# Mutating a minibinder against a YbaK domain protein

The target is a bacterial YbaK/aminoacyl-tRNA synthetase-associated domain-containing protein.

Target sequence: MQSSHPPIVSTTTERIMSLLDSAGVPYRCIEHPVVRTSEEAARVRGTPLEIGGKSLLFKIGKKSDFCLFVVSAALRTDNRPMRRFLGVQKLRFARREELLSHTGLEPGCVPPFGAPIFDLPLYVDERLAAGEEIAFTAADHRMSIRMKMADYLTVANPTGVFAFSRA

Starting binder sequence: MIIAELLVDEELGILFQFDDDRNTLIVKAGYDGQFNDEEDYPVDSEEELREAFLFALLGFYDYEEDEAEEIFEEFLEKYRRGRR

The predicted pose of the binder on its target:
Amino acid sequence: MQSSHPPIVSTTTERIMSLLDSAGVPYRCIEHPVVRTSEEAARVRGTPLEIGGKSLLFKIGKKSDFCLFVVSAALRTDNRPMRRFLGVQKLRFARREELLSHTGLEPGCVPPFGAPIFDLPLYVDERLAAGEEIAFTAADHRMSIRMKMADYLTVANPTGVFAFSRA
Amino acid sequence: MIIAELLVDEELGILFQFDDDRNTLIVKAGYDGQFNDEEDYPVDSEEELREAFLFALLGFYDYEEDEAEEIFEEFLEKYRRGRR
């Protein structure tokens, strides 16, 4: 007899909120229409583009090693300082299927977390980390979270924070 | 001024551009025309252009060297036309 109920599985969004709740940090949830770009997200959130955190998945070398880099929505990553910091010669932007495999998500809604949300090393750009707040899409194109940067860095506990952004 | 441009791998989006003002190969990556990653390679010759192009492209491990060189030849034609 096949069960007529799907198993109950916490969504990634629910797991993020549970993580933040467990840490006792304040955050604001912002429900909004579907957004797919950083500019749309900033508009519907009512936040400066600069505090938006973009999570970008990269493949390291030839093995199936991946990591997340978080950069301000107003900037982009500069590959050279990233390779230099990691001590690698090859570092490339992940393909869509690799992103789906590692996160279960589409581009545009990947939240800026490593463990325990994703089993991935997490790096945060120094310019973003120097700000007072971060806003990000919380694994759902219709849901954003806004919180203090200090609280985010504590909860996310990135593998590293260094300068890797460019205009 | 961008004088040559080639989009490789339409789904992932690997965009190669040559900026004649800076003598620089620009390599961008991103989904759906949103290029969130970039690296610049200043070059002083066609040989250096080839080396930079192939280094960047071979980082996408689905490409063999022969395939990458064919893609480079397509870009090189655009570059030469733009340099005239």
């Amino acid at each position: 007899m096949q069960s007529s109920h799907p198993p109950i599985v916490s969504t990634t969004t629910e797991r993020i909120m549970s993580l933040l709740d467990s840490a006792g940090v304040p955050y604001r949830c912002i429900e909004h229409p579907v957004v797919r770009t950083s500019e749309e997200a900033a508009r519907v959130r009512g936040t400066p583009l600069e505090i938006g955190g973009k999570s970008l998945l990269f493949k390291i070398g030839k093995k199936s090693d991946f990591c997340l880099f978080v950069v301000s929505a107003a900037l982009r990553t500069d590959n050279r300082p990233m390779r230099r910091f990691l001590g690698v010669q090859k570092l490339r932007f992940a393909r869509r299927e690799e992103l789906l495999s590692h996160t279960g998500l589409e581009p545009g809604c990947v939240p800026p977390f490593g463990a325990p949300i994703f089993d991935l090393p997490l790096y945060v750009d120094e310019r973003l980390a120097a700000g007072e707040e971060i806003a990000f899409t919380a694994a759902d194109h219709r849901m954003s979270i806004r919180m203090k940067m200090a609280d985010y860095l504590t909860v996310a506990n990135p593998t590293g924070v260094f300068a890797f952004s460019r205009a | 001024m961008i004088i040559a441009e080639l989009l490789v791998d339409e789904e992932l989006g690997i965009l190669f551009q040559f900026d004649d003002d800076r003598n620089t190969l620009i390599v961008k990556a991103g989904y759906d025309g949103q290029f969130n990653d970039e690296e610049d390679y200043p070059v002083d010759s066609e040989e250096e252009l080839r080396e930079a192009f192939l280094f960047a492209l071979l980082g996408f491990y689905d490409y063999e060297e022969d395939e990458a060189e064919e893609i480079f030849e397509e870009f090189l034609e655009k570059y030469r036309r733009g340099r005239r």

All structures and binding outcomes here are computed predictions, and none has been measured.

## Round 1: Gln34 to Tyr

Binder Gln34 sits in a loop and rests against target Thr37. The computed result of a tyrosine here is much weaker binding. The variant has no reliable pose, so poor accommodation of the large ring is only a guess. The starting sequence remains the working design.

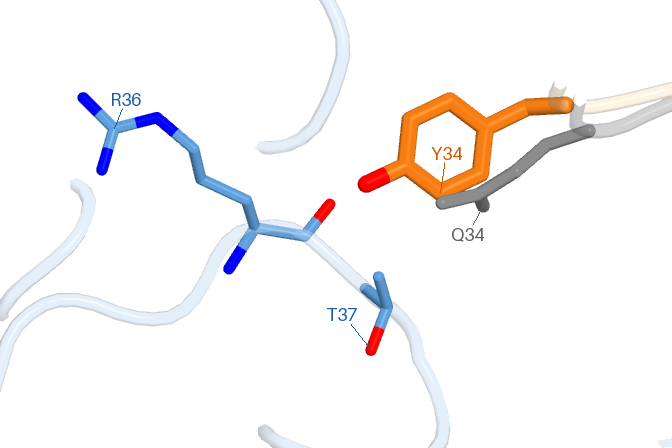
Gln34 to Tyr, overlaid on the earlier pose, with the old side chain gray, the new one orange, and target Arg36 and Thr37 blue. In every panel, a dashed line is a polar contact in that particular model; the text follows the consensus of the predictions, so the two can differ.

## Round 2: Glu11 to Asp and Asp40 to Pro

Binder loop residue Glu11 grazes target Arg96, while Asp40, on strand 4, forms a salt bridge with target Arg166. Together these mutations produce weaker predicted binding, and both are dropped.

No dependable complex emerges. Proline removes a charge and a backbone NH, which could disturb the strand, but its effect cannot be separated from that of Asp11.

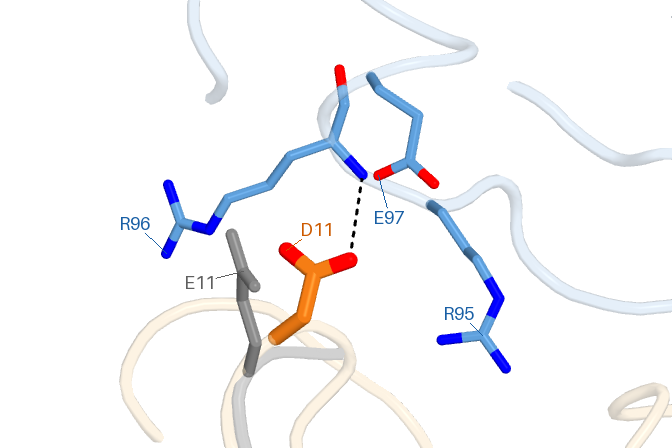
Glu11 to Asp, beside target Arg95, Arg96 and Glu97.

## Round 3: Phe55 to Thr and Asp62 to Tyr

The binder changes at Phe55, a helix 1 residue that skims target Gln89, and at Asp62, a loop residue paired with target Arg95. What follows is a large impairment of predicted binding, so neither mutation stays.

The new contacts are uncertain. Losing the salt bridge may matter, as may putting threonine, a poor helix former, into a helix.

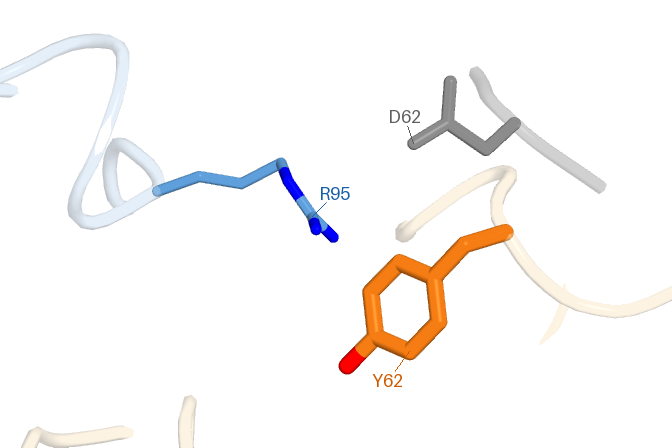
Asp62 to Tyr, with target Arg95.

## Round 4: Asp37 to Glu

On binder strand 4, Asp37 touches target Phe58 and hydrogen-bonds to Thr77 and Asn79. With glutamate here, modelled binding is worse, and the working design stands.

Glu37 still reaches Phe58 and Asn79 and adds a bond to the target's Phe93 backbone. However, the Thr77 bond disappears, as does a backbone bond between binder Glu38 and target Asn79. The charge is unchanged, so the cost probably lies in altered geometry.

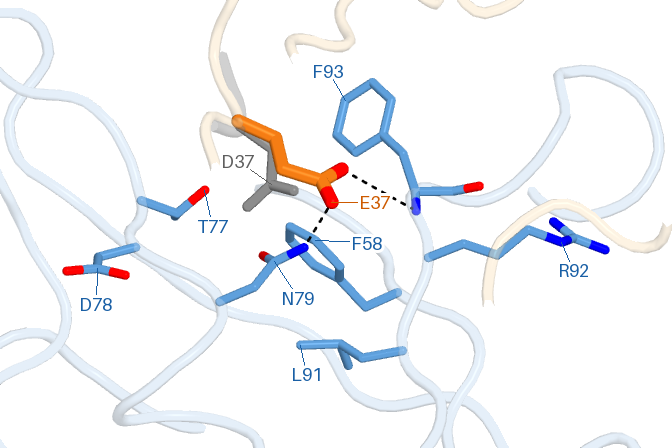
Asp37 to Glu, among target Phe58, Thr77, Asn79 and Phe93.

## Round 5: Tyr61 to Ser

Binder loop residue Tyr61 lies against target Lys59 and Lys62 and hydrogen-bonds to the backbone of Gly61. Introducing serine improves predicted binding, and Ser61 joins the working design.

Its backbone bonds to target Lys90. Elsewhere, a few packing contacts lapse, while binder Glu11 gains a salt bridge with target Arg95 and a bond to the Arg96 backbone. Removing the bulky ring may let the binder settle differently, bringing other groups into reach.

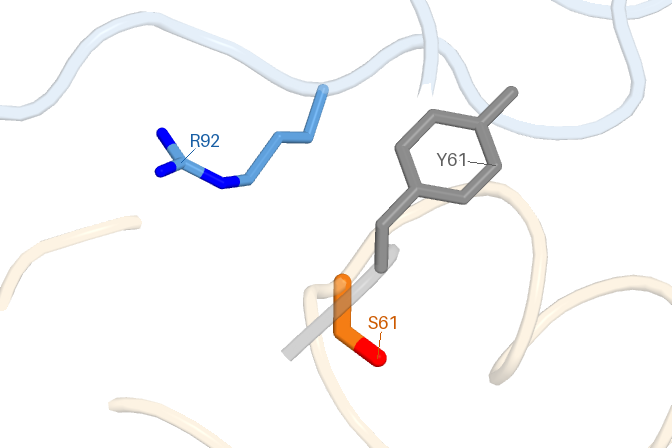
Tyr61 to Ser near target Arg92, with the old binder overlaid on the new pose.

## Round 6: Leu58 to Tyr

Leu58, in binder helix 1, hydrogen-bonds through its backbone to target Lys90. Set against the working design, the tyrosine variant is superior in predicted binding and is carried forward.

Tyr58 keeps that bond and also lies against target Gln89 and Lys90. The gain plausibly comes from a broad ring covering the methylene groups of these polar residues.

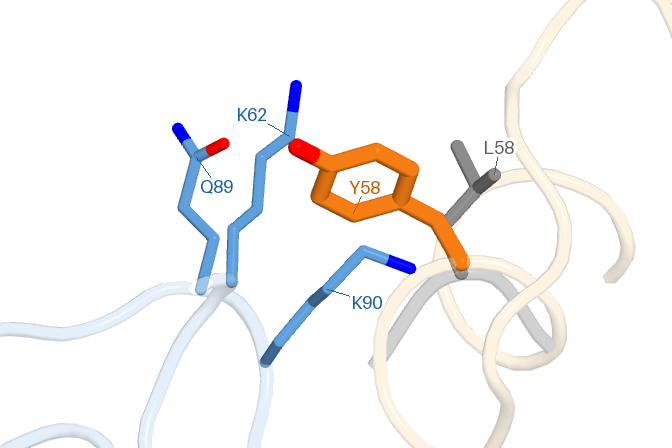
Leu58 to Tyr, with target Lys62, Gln89 and Lys90.

## Round 7: Glu38 to Met and Glu39 to Asp

On binder strand 4, Glu38 forms salt bridges with target Arg76 and Arg166 and backbone bonds with Thr77 and Asn79. Its neighbour Glu39 pairs with target Arg80 and Arg83. Much weaker binding is computed for the double mutation, which is discarded.

Met38 touches target Phe58 but cannot form salt bridges. Asp39 switches to target Arg166 and approaches the negatively charged Asp78, while binder Asn36 loses its backbone pairing with target Thr77. Disruption along the strand is the likely cause, though neither mutation can be singled out.

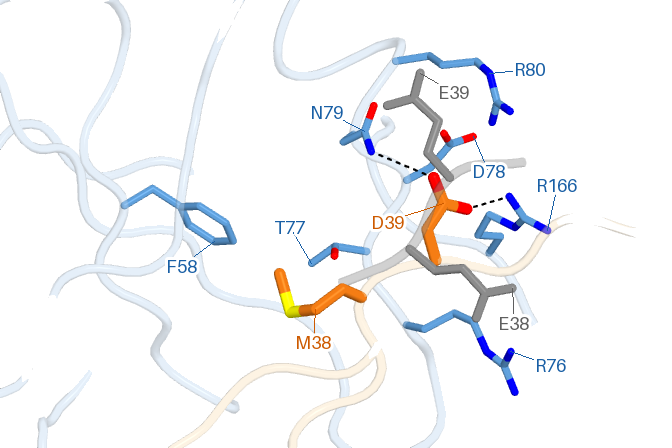
Glu38 to Met and Glu39 to Asp, among target Phe58, Arg76, Asp78, Arg80 and Arg166.

## Round 8: Asp9 to Ile

Asp9, on binder strand 1, makes a salt bridge with target Arg95. What isoleucine produces is far weaker predicted binding, so Asp9 stays.

The variant cannot be placed with confidence. A hydrophobic side chain presumably offers the arginine nothing to replace the lost carboxylate.

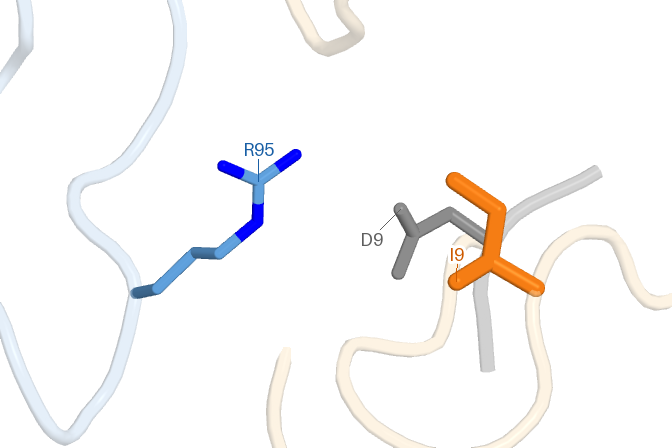
Asp9 to Ile, with target Arg95.

## Round 9: Tyr31 to Phe and Glu39 to Leu

Binder loop residue Tyr31 hydrogen-bonds to the backbone of target Ala94 and nestles against Arg96 and Pro107. Binder Glu39 pairs with target Arg80 and Arg83. Changing both brings a severe loss of predicted binding, and the pair is set aside.

There is no trustworthy pose to inspect. The missing hydroxyl, the missing charge or both could be responsible.

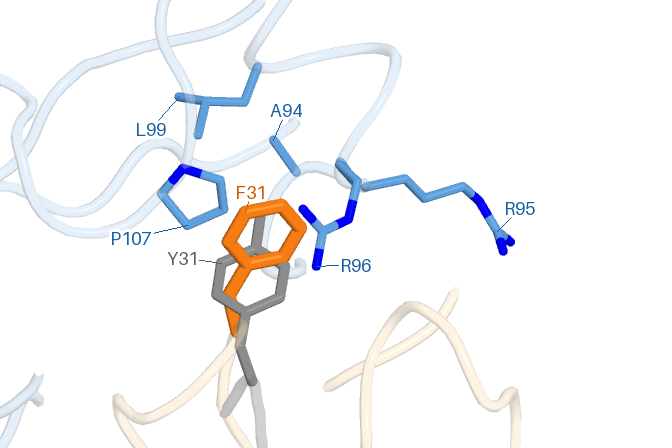
Tyr31 to Phe, near target Ala94, Arg95, Arg96 and Pro107.

## Round 10: Asp62 to Gln

In the working design, loop residue Asp62 forms salt bridges with target Lys59, Arg92 and Arg95. With glutamine, binding is expected to be far worse, and aspartate is retained.

The variant's placement is unresolved, but a longer, neutral amide is probably a poor substitute for an acid amid so much positive charge.

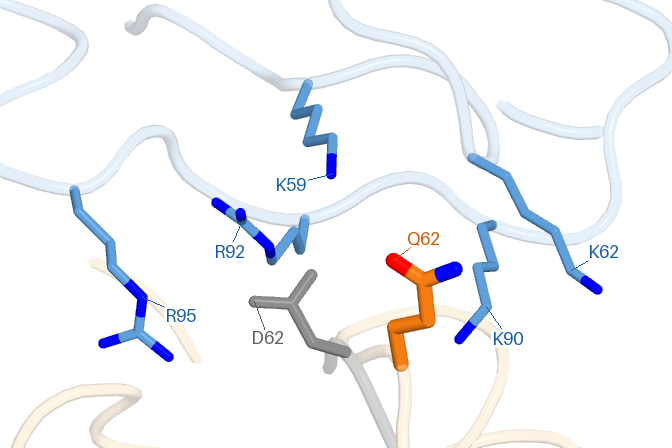
Asp62 to Gln, overlaid on the earlier pose, with target Lys59, Arg92 and Arg95.

## Round 11: Asp37 to Gln

Binder Asp37 now contacts target Phe58, Asn79 and Phe93, with hydrogen bonds to Thr77 and Asn79. Introducing glutamine impairs modelled binding, so it is not adopted.

Gln37 preserves the packing and a bond to Asn79. Like glutamate, it gives up the Thr77 bond and the backbone link between binder Glu38 and target Asn79, apparently without enough compensation.

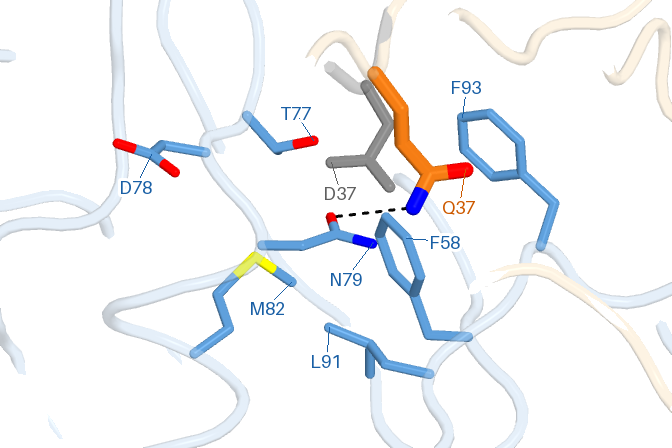
Asp37 to Gln, among target Phe58, Thr77, Asn79 and Phe93.

## Round 12: Glu11 to Lys

From its loop, binder Glu11 pairs with target Arg95 and bonds to the Arg96 backbone. Compared with the working design, the lysine variant is far inferior in predicted binding and is dropped.

Lys11 only brushes target Glu97, and binder Tyr31 loses its hold on target Ala94 and Arg96. Reversing the charge beside these arginines seems to unsettle a neighbouring loop too.

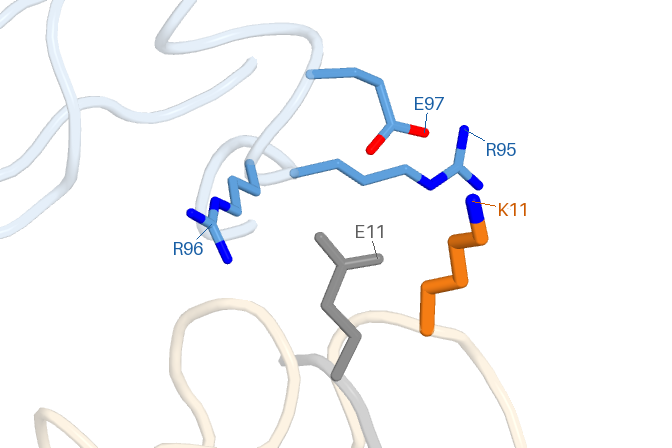
Glu11 to Lys, beside target Arg95, Arg96 and Glu97.

## Round 13: Ser61 to Thr

Binder Ser61 bonds to target Lys90 through its loop backbone. Computed binding is essentially unaltered with threonine, and serine stays.

Thr61 makes the same bond. Because the contact uses the main chain, an extra methyl group probably matters little.

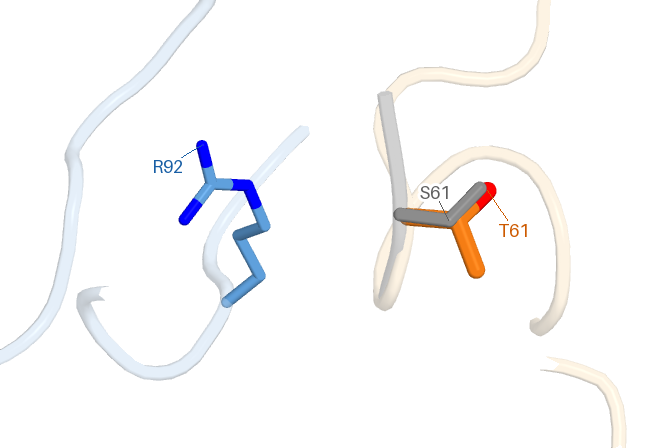
Ser61 to Thr, near target Arg92.

## Round 14: Glu38 to Lys

Binder Glu38 ties strand 4 to target Arg76 and Arg166 through salt bridges. Lysine produces weaker predicted binding and is not kept.

Lys38 still lies along both arginines and keeps the backbone bond to target Thr77, but not the one to Asn79. The likely penalty is that attraction gives way to a positive charge close to Arg166.

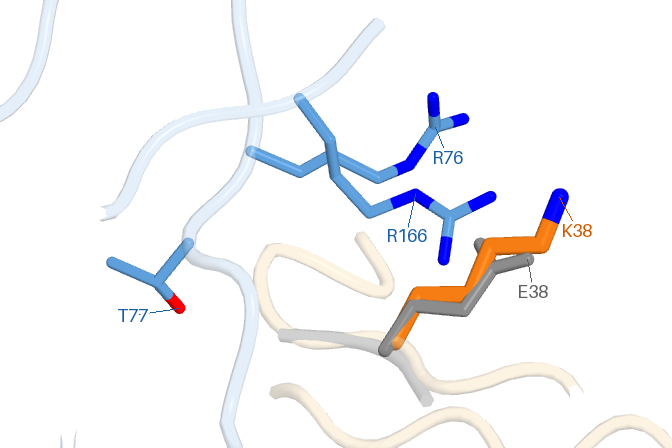
Glu38 to Lys, with target Arg76, Thr77 and Arg166.

## Round 15: Ala29 to Asn

The binder changes at Ala29, on strand 3, which rests on target Phe93. A steep fall in predicted binding follows, leaving the working design as it is.

Asn29 makes only glancing contact with target Asn79 and Phe93. Binder Tyr31 loses target Ala94 and Arg96, and binder Asn36 loses its bond to target Lys54. A larger, polar group probably fits poorly against the ring and displaces its neighbours.

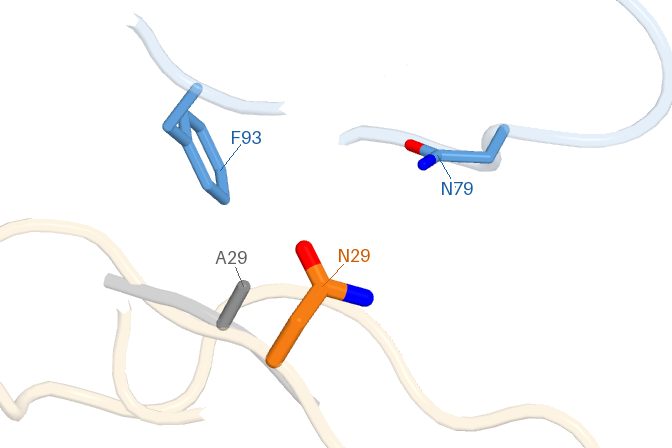
Ala29 to Asn, with target Asn79 and Phe93.

## Round 16: Asp37 to Met and Phe60 to Asn

Binder Asp37 bonds to target Thr77 and Asn79 beside Phe58 and Phe93, while binder Phe60, in helix 1, leans on Asn79. Under the paired mutations, predicted binding is better, and both enter the working design.

Met37 lies against target Asn79 and Phe93, and Asn60 hydrogen-bonds to target Asn79 and Arg83. Binder Tyr41 and Phe55 gain contact with target Arg80, although binder Glu39 loses its salt bridge there and Tyr58 leaves target Gln89.

As with the other replacements of Asp37, its Thr77 bond and the backbone link from binder Glu38 to target Asn79 are lost. Nonpolar packing by methionine, the new bonds from asparagine or both may outweigh that cost.

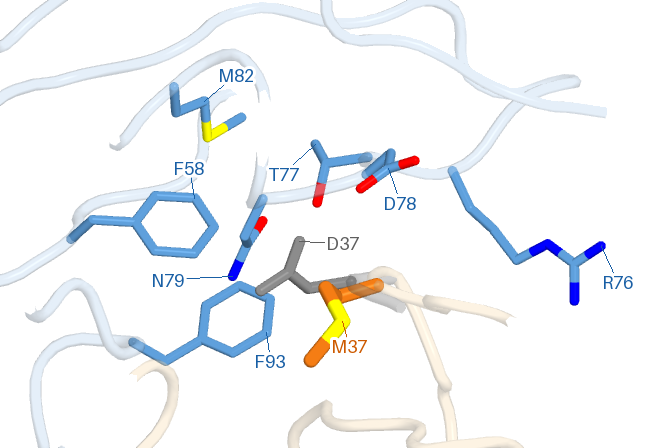
Asp37 to Met, among target Phe58, Thr77, Asn79 and Phe93.

## The final design

The best design carries Tyr61 to Ser, Leu58 to Tyr, Asp37 to Met and Phe60 to Asn. Its predicted binding is far better than that of the starting binder, and its interface is modelled with confidence.

Final sequence: MIIAELLVDEELGILFQFDDDRNTLIVKAGYDGQFNMEEDYPVDSEEELREAFLFALYGNSDYEEDEAEEIFEEFLEKYRRGRR

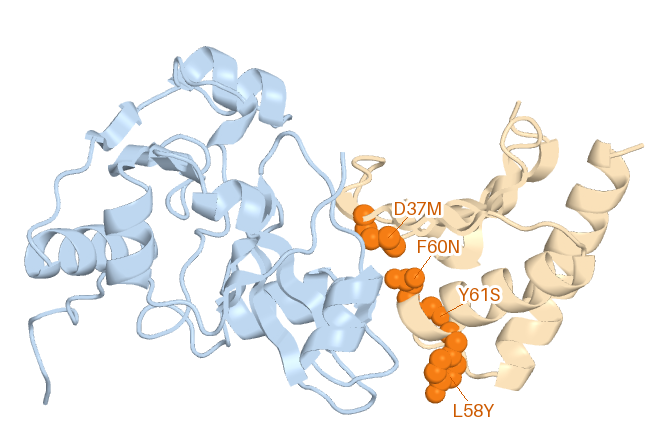
The whole final complex, with the target pale blue, the binder pale orange and the mutated side chains as orange spheres.

## What this target wants from a binder

The predictions favor acids facing the target's arginines and lysines. Binder Asp9 and Glu11 meet target Arg95, binder Glu38 meets Arg76 and Arg166, and binder Asp62 meets Lys59 and Arg92. Single mutations support each of these. Binder Glu39 and Asp40 also form salt bridges, and Tyr31 bonds to the target backbone, but their value is inferred only from paired mutations.

For shape, the predictions favor a small nonpolar residue at binder position 29 against target Phe93, serine or threonine at 61, and tyrosine at 58 against target Lys90. Binder Met37 and Asn60 are favored as a pair around target Asn79, beside the backbone bonds that join binder Asn36 and Glu38 to target Thr77.

They disfavor neutralizing or reversing the key acids, and placing asparagine at binder position 29, tyrosine at 34, or glutamate or glutamine at 37.